The binder covers a largely hydrophobic face of its target, a TCP domain-containing protein, formed by neighboring helices and a stretch near the C-terminus. The binder itself is a helical miniprotein of 91 residues. All structures here are computer models, and every effect on binding is a prediction drawn from them rather than a measurement.

Target sequence: MSQASKHVEWCLNKAKKEIEECKKLGKRQKHRGLLKSNPNLEEAKKHLAKAEHDFEGITKFKEIGFSDWSMSAGFYCIYHCFLAVAAKFGYESSNQTCTISLMRFLKETNKIQLDEKFI

Starting binder: NKELKEIRKEIKNFMKKVRKKDKKELVVALKSNKKEAKQFFRAIAAFPLAYLLVKRAEEEGEEGEEMSEEDKELLKEVQETLTEAEEKIAQ

Backbone model:
């Protein structure tokens, strides 16, 4: 199996274990991995709206070039894009490394078209 | 809100603007800061992907569906255009 597939599985198990521990302690469920459920179009749309806002910010910084906050807009745009893609396919991620591995997995399984250099 | 046809047209028009060699803002940014340029190109590649996936699901009502061949070809064109632009700037 691919490295991306193995890491996605590890991320799923990590979240499962962390949620089980929260349940034992009577705490609010939190995790730092991946959860798989049904596709969540509402969540995907929320992330897309945030990504769109940041994308417009990137294209509007013509007069000052790239400033420190322009770099932040780029990062948050990518962050929300990947989380929107994840939510569309039924994944909720709270770990950036898991998000990147999920994008690679979705690419490898032909669910998305995204060259590795952009992941 | 927007129909997929309009979204696809906007992506194509944006890529035509990227291909223009007189875009000073893009050229200056990419030559002066490689890390920022890489992140900028990642955003330009990732955003059309997310947009098409989410808007198609919204319009067509199929969740978990694989990306259409039409959209795969459009995204390949976007990513090839970005790669070509990056290579020209590196020269």
């Amino acid at each position: 199996m691919s490295q991306a597939s193995k890491h996605v599985e590890w991320c799923l198990n990590k979240a499962k274990k962390e949620i089980e521990e929260c349940k034992k302690l009577g705490k609010r469920q939190k995790h730092r991995g991946l959860l798989k459920s049904n596709p969540n179009l509402e969540e995907a749309k929320k992330h897309l709206a945030k990504a769109e806002h940041d994308f417009e910010g990137i294209t509007k910084f013509k007069e000052i070039g790239f400033s420190d906050w322009s770099m932040s807009a780029g990062f948050y745009c990518i962050y929300h894009c990947f989380l929107a893609v994840a939510a569309k396919f039924g994944y909720e991620s709270s770990n950036q490394t898991c998000t990147i591995s999920l994008m690679r997995f979705l690419k490898e399984t032909n669910k998305i078209q995204l060259d590795e250099k952009f992941i | 809100n927007k129909e997929l046809k309009e979204i696809r047209k906007e992506i194509k028009n944006f890529m035509k603007k990227v291909r223009k060699k007189d875009k000073k803002e893009l050229v200056v940014a990419l030559k002066s800061n490689k890390k920022e340029a890489k992140q900028f190109f990642r955003a330009i590649a990732a955003f059309p992907l997310a947009y098409l996936l989410v808007k198609r699901a919204e319009e067509e009502g199929e969740e978990g569906e694989e990306m259409s061949e039409e959209d795969k070809e459009l995204l390949k064109e976007v990513q090839e255009t970005l790669t070509e632009a990056e290579e020209k700037i590196a020269q």

The binder's third helix lies across target Leu48, Phe55, Ile78, Cys81 and Val85, while its fourth runs beside target Gln113 to Phe118. Each round alters the best design so far, called the parent, and is judged against it.

Round 1 makes Phe40Trp/Leu49Phe/Ala50Leu/Glu63Met, and predicted affinity is far lower. In the parent, binder Phe40 rests on target Ile58, Leu49 on Val85, Ile112 and Leu114, Ala50 on Cys81, and Glu63 on Pro39. The variant cannot be placed reliably on the target. Three side chains in the contact helix grow at once, so crowding is plausible, though no single change can be blamed.

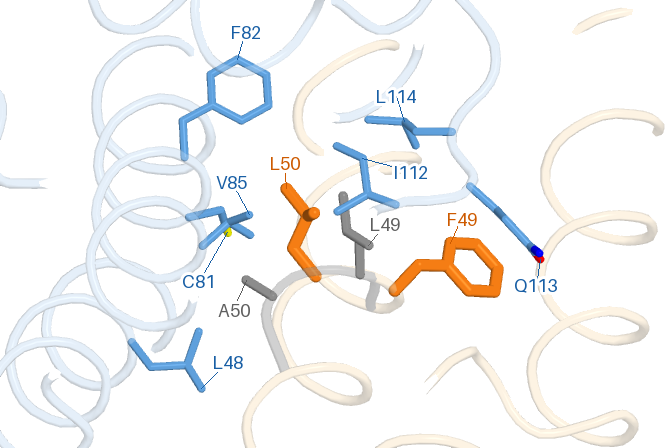
Ala50Leu and Leu49Phe near target Cys81, Val85, Ile112 and Leu114, with old side chains in gray, new ones in orange and target residues in blue. Throughout, dashed lines are the polar contacts of just the one model drawn; a bond that most other predictions lack is treated as absent in the text.

In round 2, Leu49Ile/Tyr51His/Leu53Asp/Gln79Lys is computed to be strongly unfavorable, and no dependable complex emerges. Binder Leu53 normally lies against target Val85 and Phe89, where a carboxylate would be poorly accommodated. Binder Gln79 hydrogen-bonds to the backbone of target Gln113 and Asp115, which lysine may not reproduce. The packing of Leu49, and of Tyr51 on target Leu48, could also suffer.

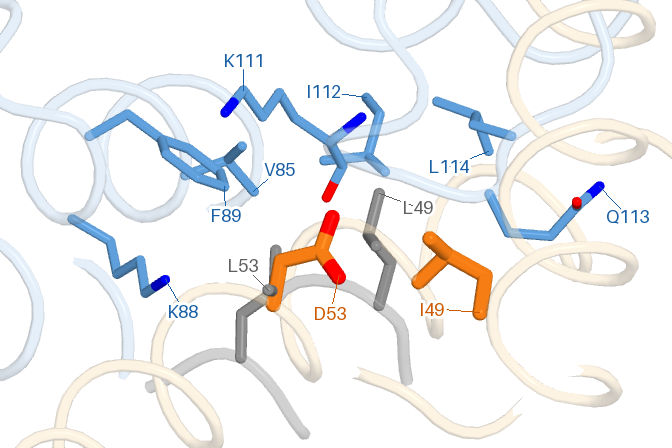
Leu53Asp and Leu49Ile, overlaid on the parent's pose, near target Val85, Phe89, Ile112 and Leu114.

Round 3, Glu58Asp/Leu75Tyr/Gln79Ala/Leu82Trp, gives a lower predicted affinity. Binder Asp58 keeps the salt bridge to target Lys45, but Ala79 has no side-chain amide to bond with the target backbone. Tyr75 and Trp82, although larger, only graze target Gln113 and Phe118, where the leucines sat snugly. The fourth helix appears to lose its grip through some combination of these changes.

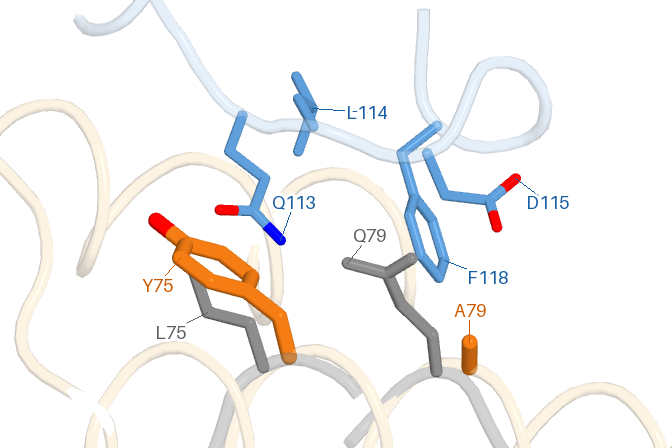
Gln79Ala and Leu75Tyr near target Gln113, Leu114, Asp115 and Phe118, with the parent overlaid on the new pose.

With Leu75Met in round 4, predicted affinity is essentially unchanged. Methionine, a flexible nonpolar residue of similar size, lies against target Gln113 just as leucine does. The parent is retained.

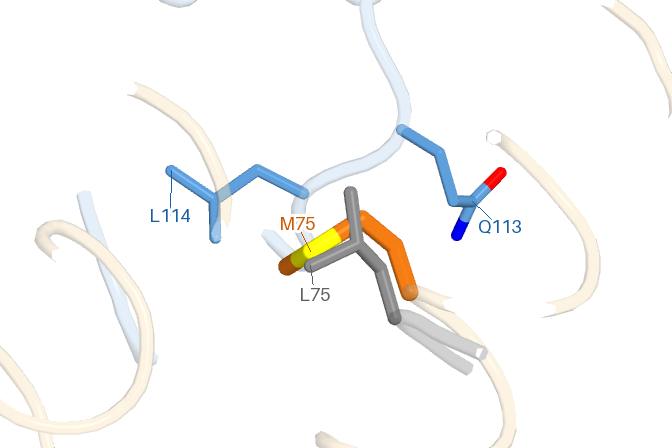
Leu75Met beside target Gln113 and Leu114.

Round 5 tests Leu75Glu, which is computed to be favorable. The glutamate only brushes target Gln113 and Leu114. Elsewhere, binder Phe14 gains contact with target Thr59, while Leu49 loses target Val85 and Lys76 loses target Gln113. These contacts do not explain the gain, but they suggest that close packing at position 75 is dispensable. This variant becomes the parent.

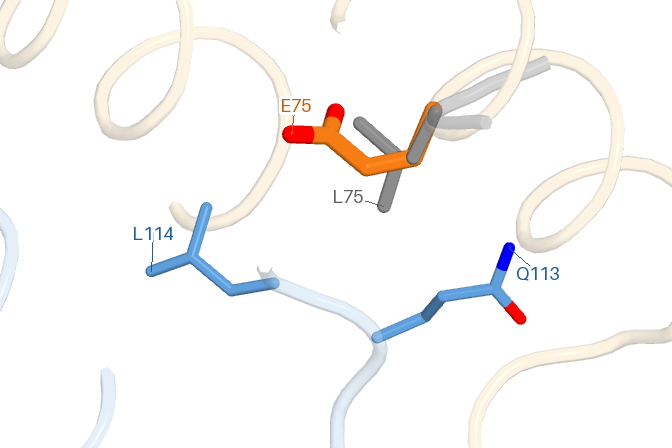
Leu75Glu beside target Gln113 and Leu114.

Phe47Leu, in round 6, makes predicted affinity much lower. The binder's phenyl ring spans target Leu48, Ala51, Glu52, Phe55 and Cys81, whereas leucine reaches only Phe55 and Cys81. Binder Arg42 also loses its hydrogen bond to the backbone of target Phe118. New contacts, including a hydrogen bond from binder Tyr51 to target Glu52, do not compensate. With these neighbors, the smaller side chain seems to leave the site underfilled.

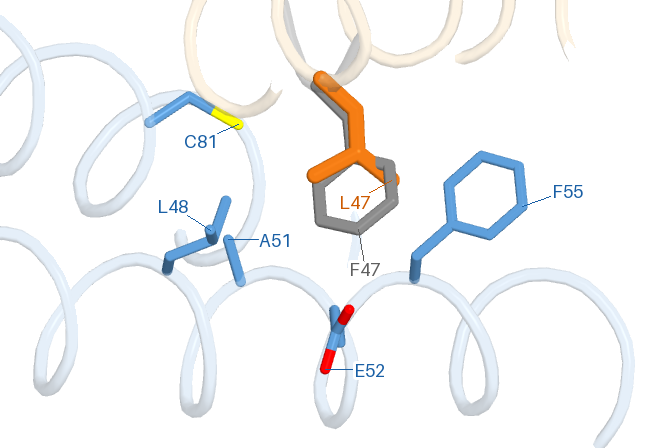
Phe47Leu among target Leu48, Ala51, Glu52, Phe55 and Cys81.

Round 7 combines Glu10Met/Gln39Glu/Phe41Val/Phe47Arg and is computed to be highly unfavorable, with the binder's position left uncertain. In the parent, Glu10 and Phe41 have little or no contact with the target. The other two changes bring charge to mostly nonpolar surfaces: position 39 faces target Met71 and Ile78, and position 47 faces Phe55 and its neighbors. The cost of shielding those charges from water is a possible cause.

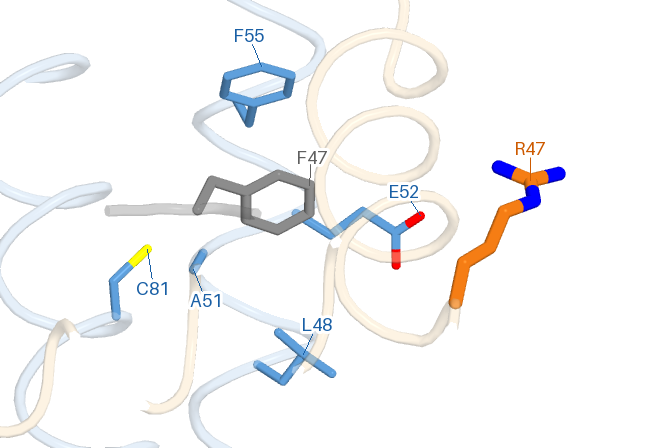
Phe47Arg, superimposed on the parent's pose, among target Leu48, Ala51, Glu52, Phe55 and Cys81.

For Ile11Val in round 8, predicted affinity is lower. Neither residue makes a lasting contact with the target, so the interface offers no explanation. Removing a methylene group from the first helix might loosen the binder's own packing.

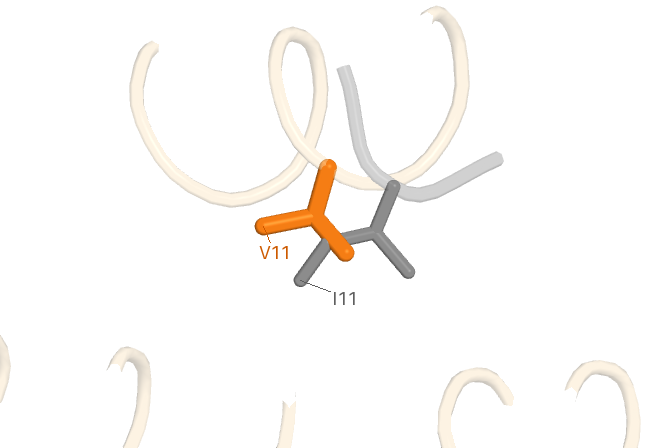
Ile11Val, with no target residue near enough to be shown.

Round 9 introduces Lys21Arg/Ala45Ile/Leu53Tyr/Gln79Lys, and predicted affinity is far lower. Modelling settles on no trustworthy arrangement. Binder Ala45 lies against target Phe118 and Leu53 against Val85 and Phe89, so bulkier replacements may not fit. The backbone hydrogen bonds made by Gln79 are again at risk, as is the one from binder Lys21 to target Ile64.

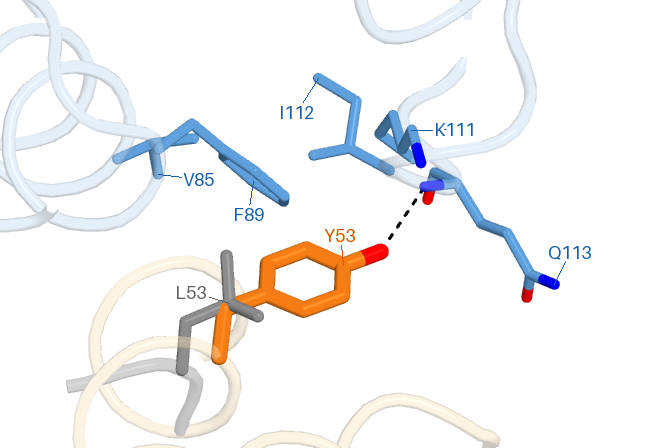
Leu53Tyr near target Val85, Phe89 and Ile112.

Lys21Phe/Ala29Trp/Ala37Ser/Leu53Ile, in round 10, is computed to be very unfavorable and yields no credible binding mode. Phenylalanine cannot supply a side-chain hydrogen bond to target Ile64, and tryptophan is far larger than the binder alanine that meets target Phe66. Ala37 has no stable target contact. Isoleucine keeps position 53 nonpolar but alters its shape, an effect that cannot be separated from the others.

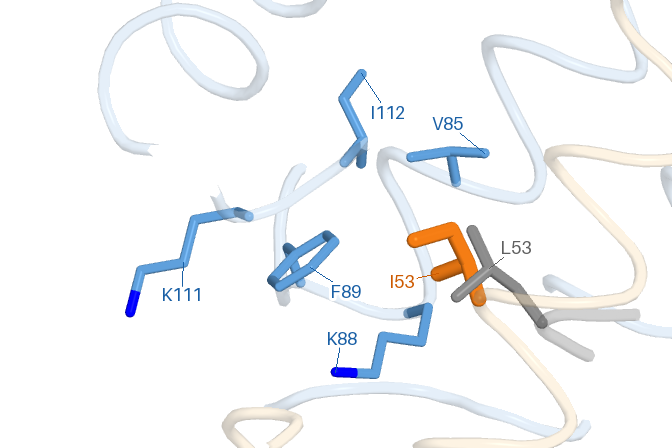
Leu53Ile near target Val85, Lys88 and Phe89.

Round 11 makes Phe47Leu/Tyr51Lys/Glu63Ala/Glu75Met, and predicted affinity is higher. Binder Leu47 now touches target Ala51 as well as Phe55 and Cys81. Lys51 preserves the contact with target Leu48 and extends to Glu52, covering both residues that position 47 gives up and bringing a positive charge near an acidic group. Binder Met75, Met67 and Lys76 all settle against target Gln113, and Leu49 regains target Val85. Position 63 stays clear of the target.

Phe47Leu alone was computed to be very costly, so its effect evidently depends on context. Compensation by Lys51 is a reasonable inference, but that change is never tested by itself. All four changes are carried into the new parent.

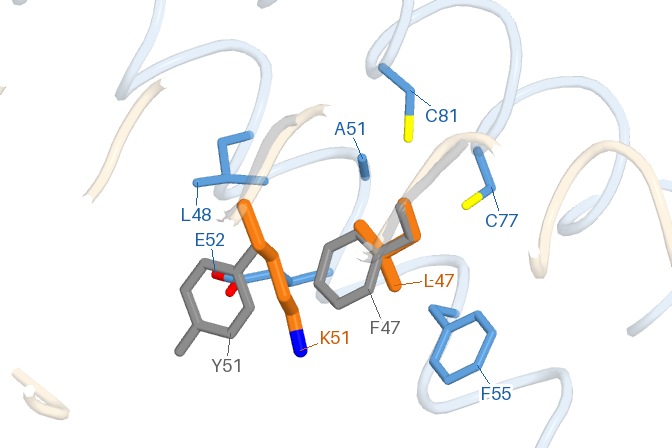
Phe47Leu and Tyr51Lys near target Leu48, Ala51, Glu52, Phe55 and Cys81.

In round 12, Arg42Glu is computed to be severely unfavorable, and the complex can no longer be modelled with confidence. Binder Arg42 lies along target Ile78 and Phe118 and hydrogen-bonds to the backbone of Ile119, the last residue of the chain shown. Glutamate is shorter, oppositely charged and unable to donate that bond, so it probably forfeits both packing and polar anchoring.

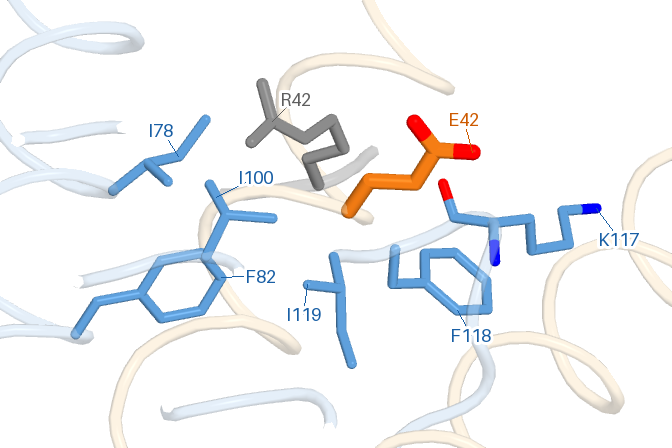
Arg42Glu, overlaid on the parent's pose, near target Ile78, Phe118 and Ile119.

Predicted affinity is much lower for round 13, Phe14Lys/Lys31His/Ala45Leu/Ala50Leu, which finds no well-defined position on the target. Binder Phe14 and Lys31 make only glancing contacts in the parent. The two alanines sit directly against target Phe118 and Cys81, where leucines could hold the helix away from the surface. This reading agrees with rounds 1 and 9, although other changes accompany each case.

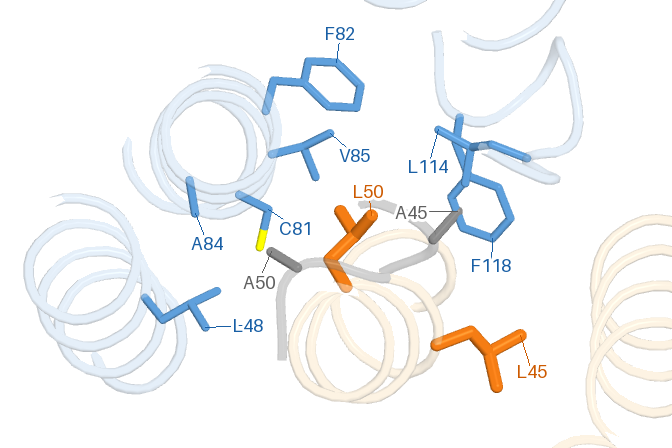
Ala50Leu and Ala45Leu near target Cys81, Val85 and Phe118.

Round 14, Leu30Val/Ala50Met/Glu58Ala/Glu62Gln, is computed to be strongly unfavorable, and its docking is unresolved. Methionine again adds bulk opposite target Cys81. Alanine at binder position 58 cannot form the salt bridge to target Lys45, and valine shortens the side chain that meets target Phe66. Binder Glu62 only skims target Lys88 in the parent. Several losses may add together here.

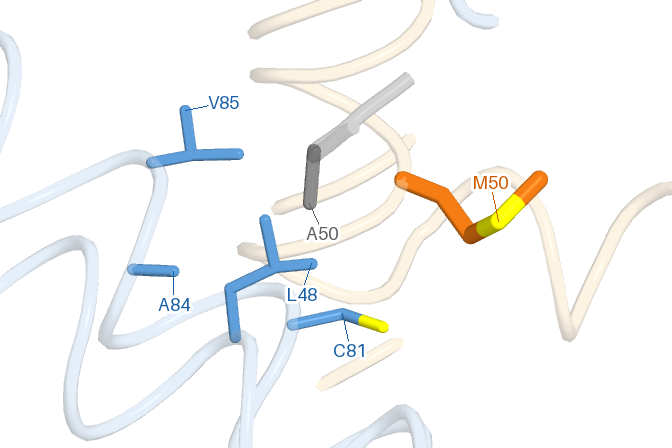
Ala50Met, superimposed on the parent's pose, near target Leu48, Cys81, Ala84 and Val85.

Round 15 tries Arg42Asp, and predicted affinity is far lower. Aspartate keeps none of the arginine's contacts, and the binder shifts on the target. Binder Leu47 parts from target Ala51, and Met75 and Lys76 part from target Gln113. Together with round 12, this suggests that Arg42 helps set the position of the whole binder.

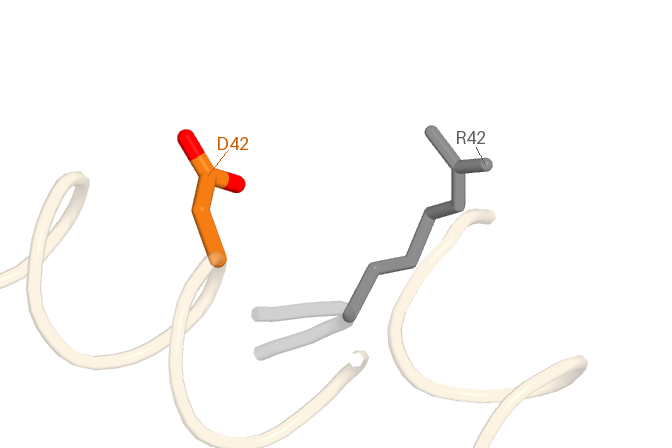
Arg42Asp, with the parent overlaid on the new pose and no target residue near enough to be shown.

Gln39Met, in round 16, is computed to be about neutral. The binder's methionine lies on target Met71, Gly74 and Phe75 in place of the glutamine's contact with Ile78, and binder Phe40 and Ala43 pick up target Phe55. The added nonpolar contact brings no clear predicted benefit, and the parent stands.

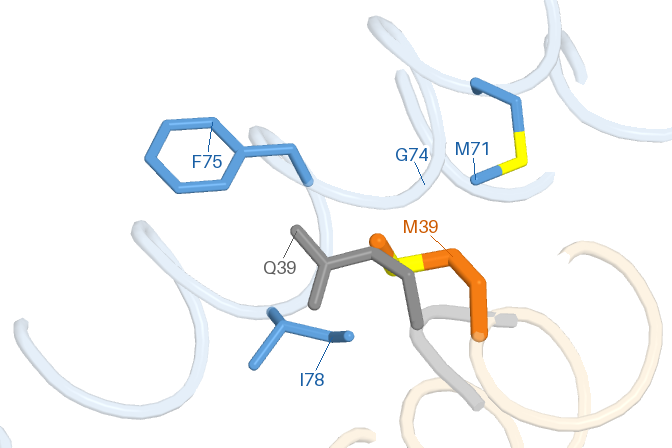
Gln39Met near target Met71, Gly74, Phe75 and Ile78.

The best design is therefore that of round 11, which differs from the start by Phe47Leu/Tyr51Lys/Glu63Ala/Leu75Met. Its predicted affinity is far higher than the starting binder's, and its interface is modelled with confidence.

Final binder: NKELKEIRKEIKNFMKKVRKKDKKELVVALKSNKKEAKQFFRAIAALPLAKLLVKRAEEEGEAGEEMSEEDKELMKEVQETLTEAEEKIAQ

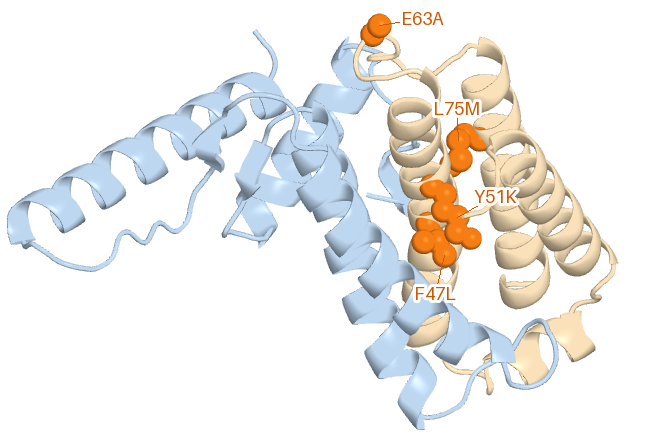
The final complex, with the target in pale blue, the binder in pale orange and the side chains that differ from the start as orange spheres.

For this target, the predictions favor a closely fitted nonpolar helix held by polar contacts at its edges. The clearest preferences are for arginine at binder position 42, against target Ile78, Phe118 and Ile119, and for good coverage of the patch around target Phe55 and Cys81. Phe47 provides that coverage, as does Leu47 when accompanied by Lys51 and the other round 11 changes. Isoleucine is preferred to valine at position 11, away from the interface.

Evidence from combined changes, which is less certain, favors alanine at binder positions 45 and 50, leucine at 49 and 53 over target Val85, glutamine at 79 for the target backbone, and an acidic residue at 58 opposite target Lys45. Positions 39 and 75 tolerate some variety. The models argue against an acidic residue at 42, charge at 47 or 53, and extra bulk where the third helix already lies tight against the target.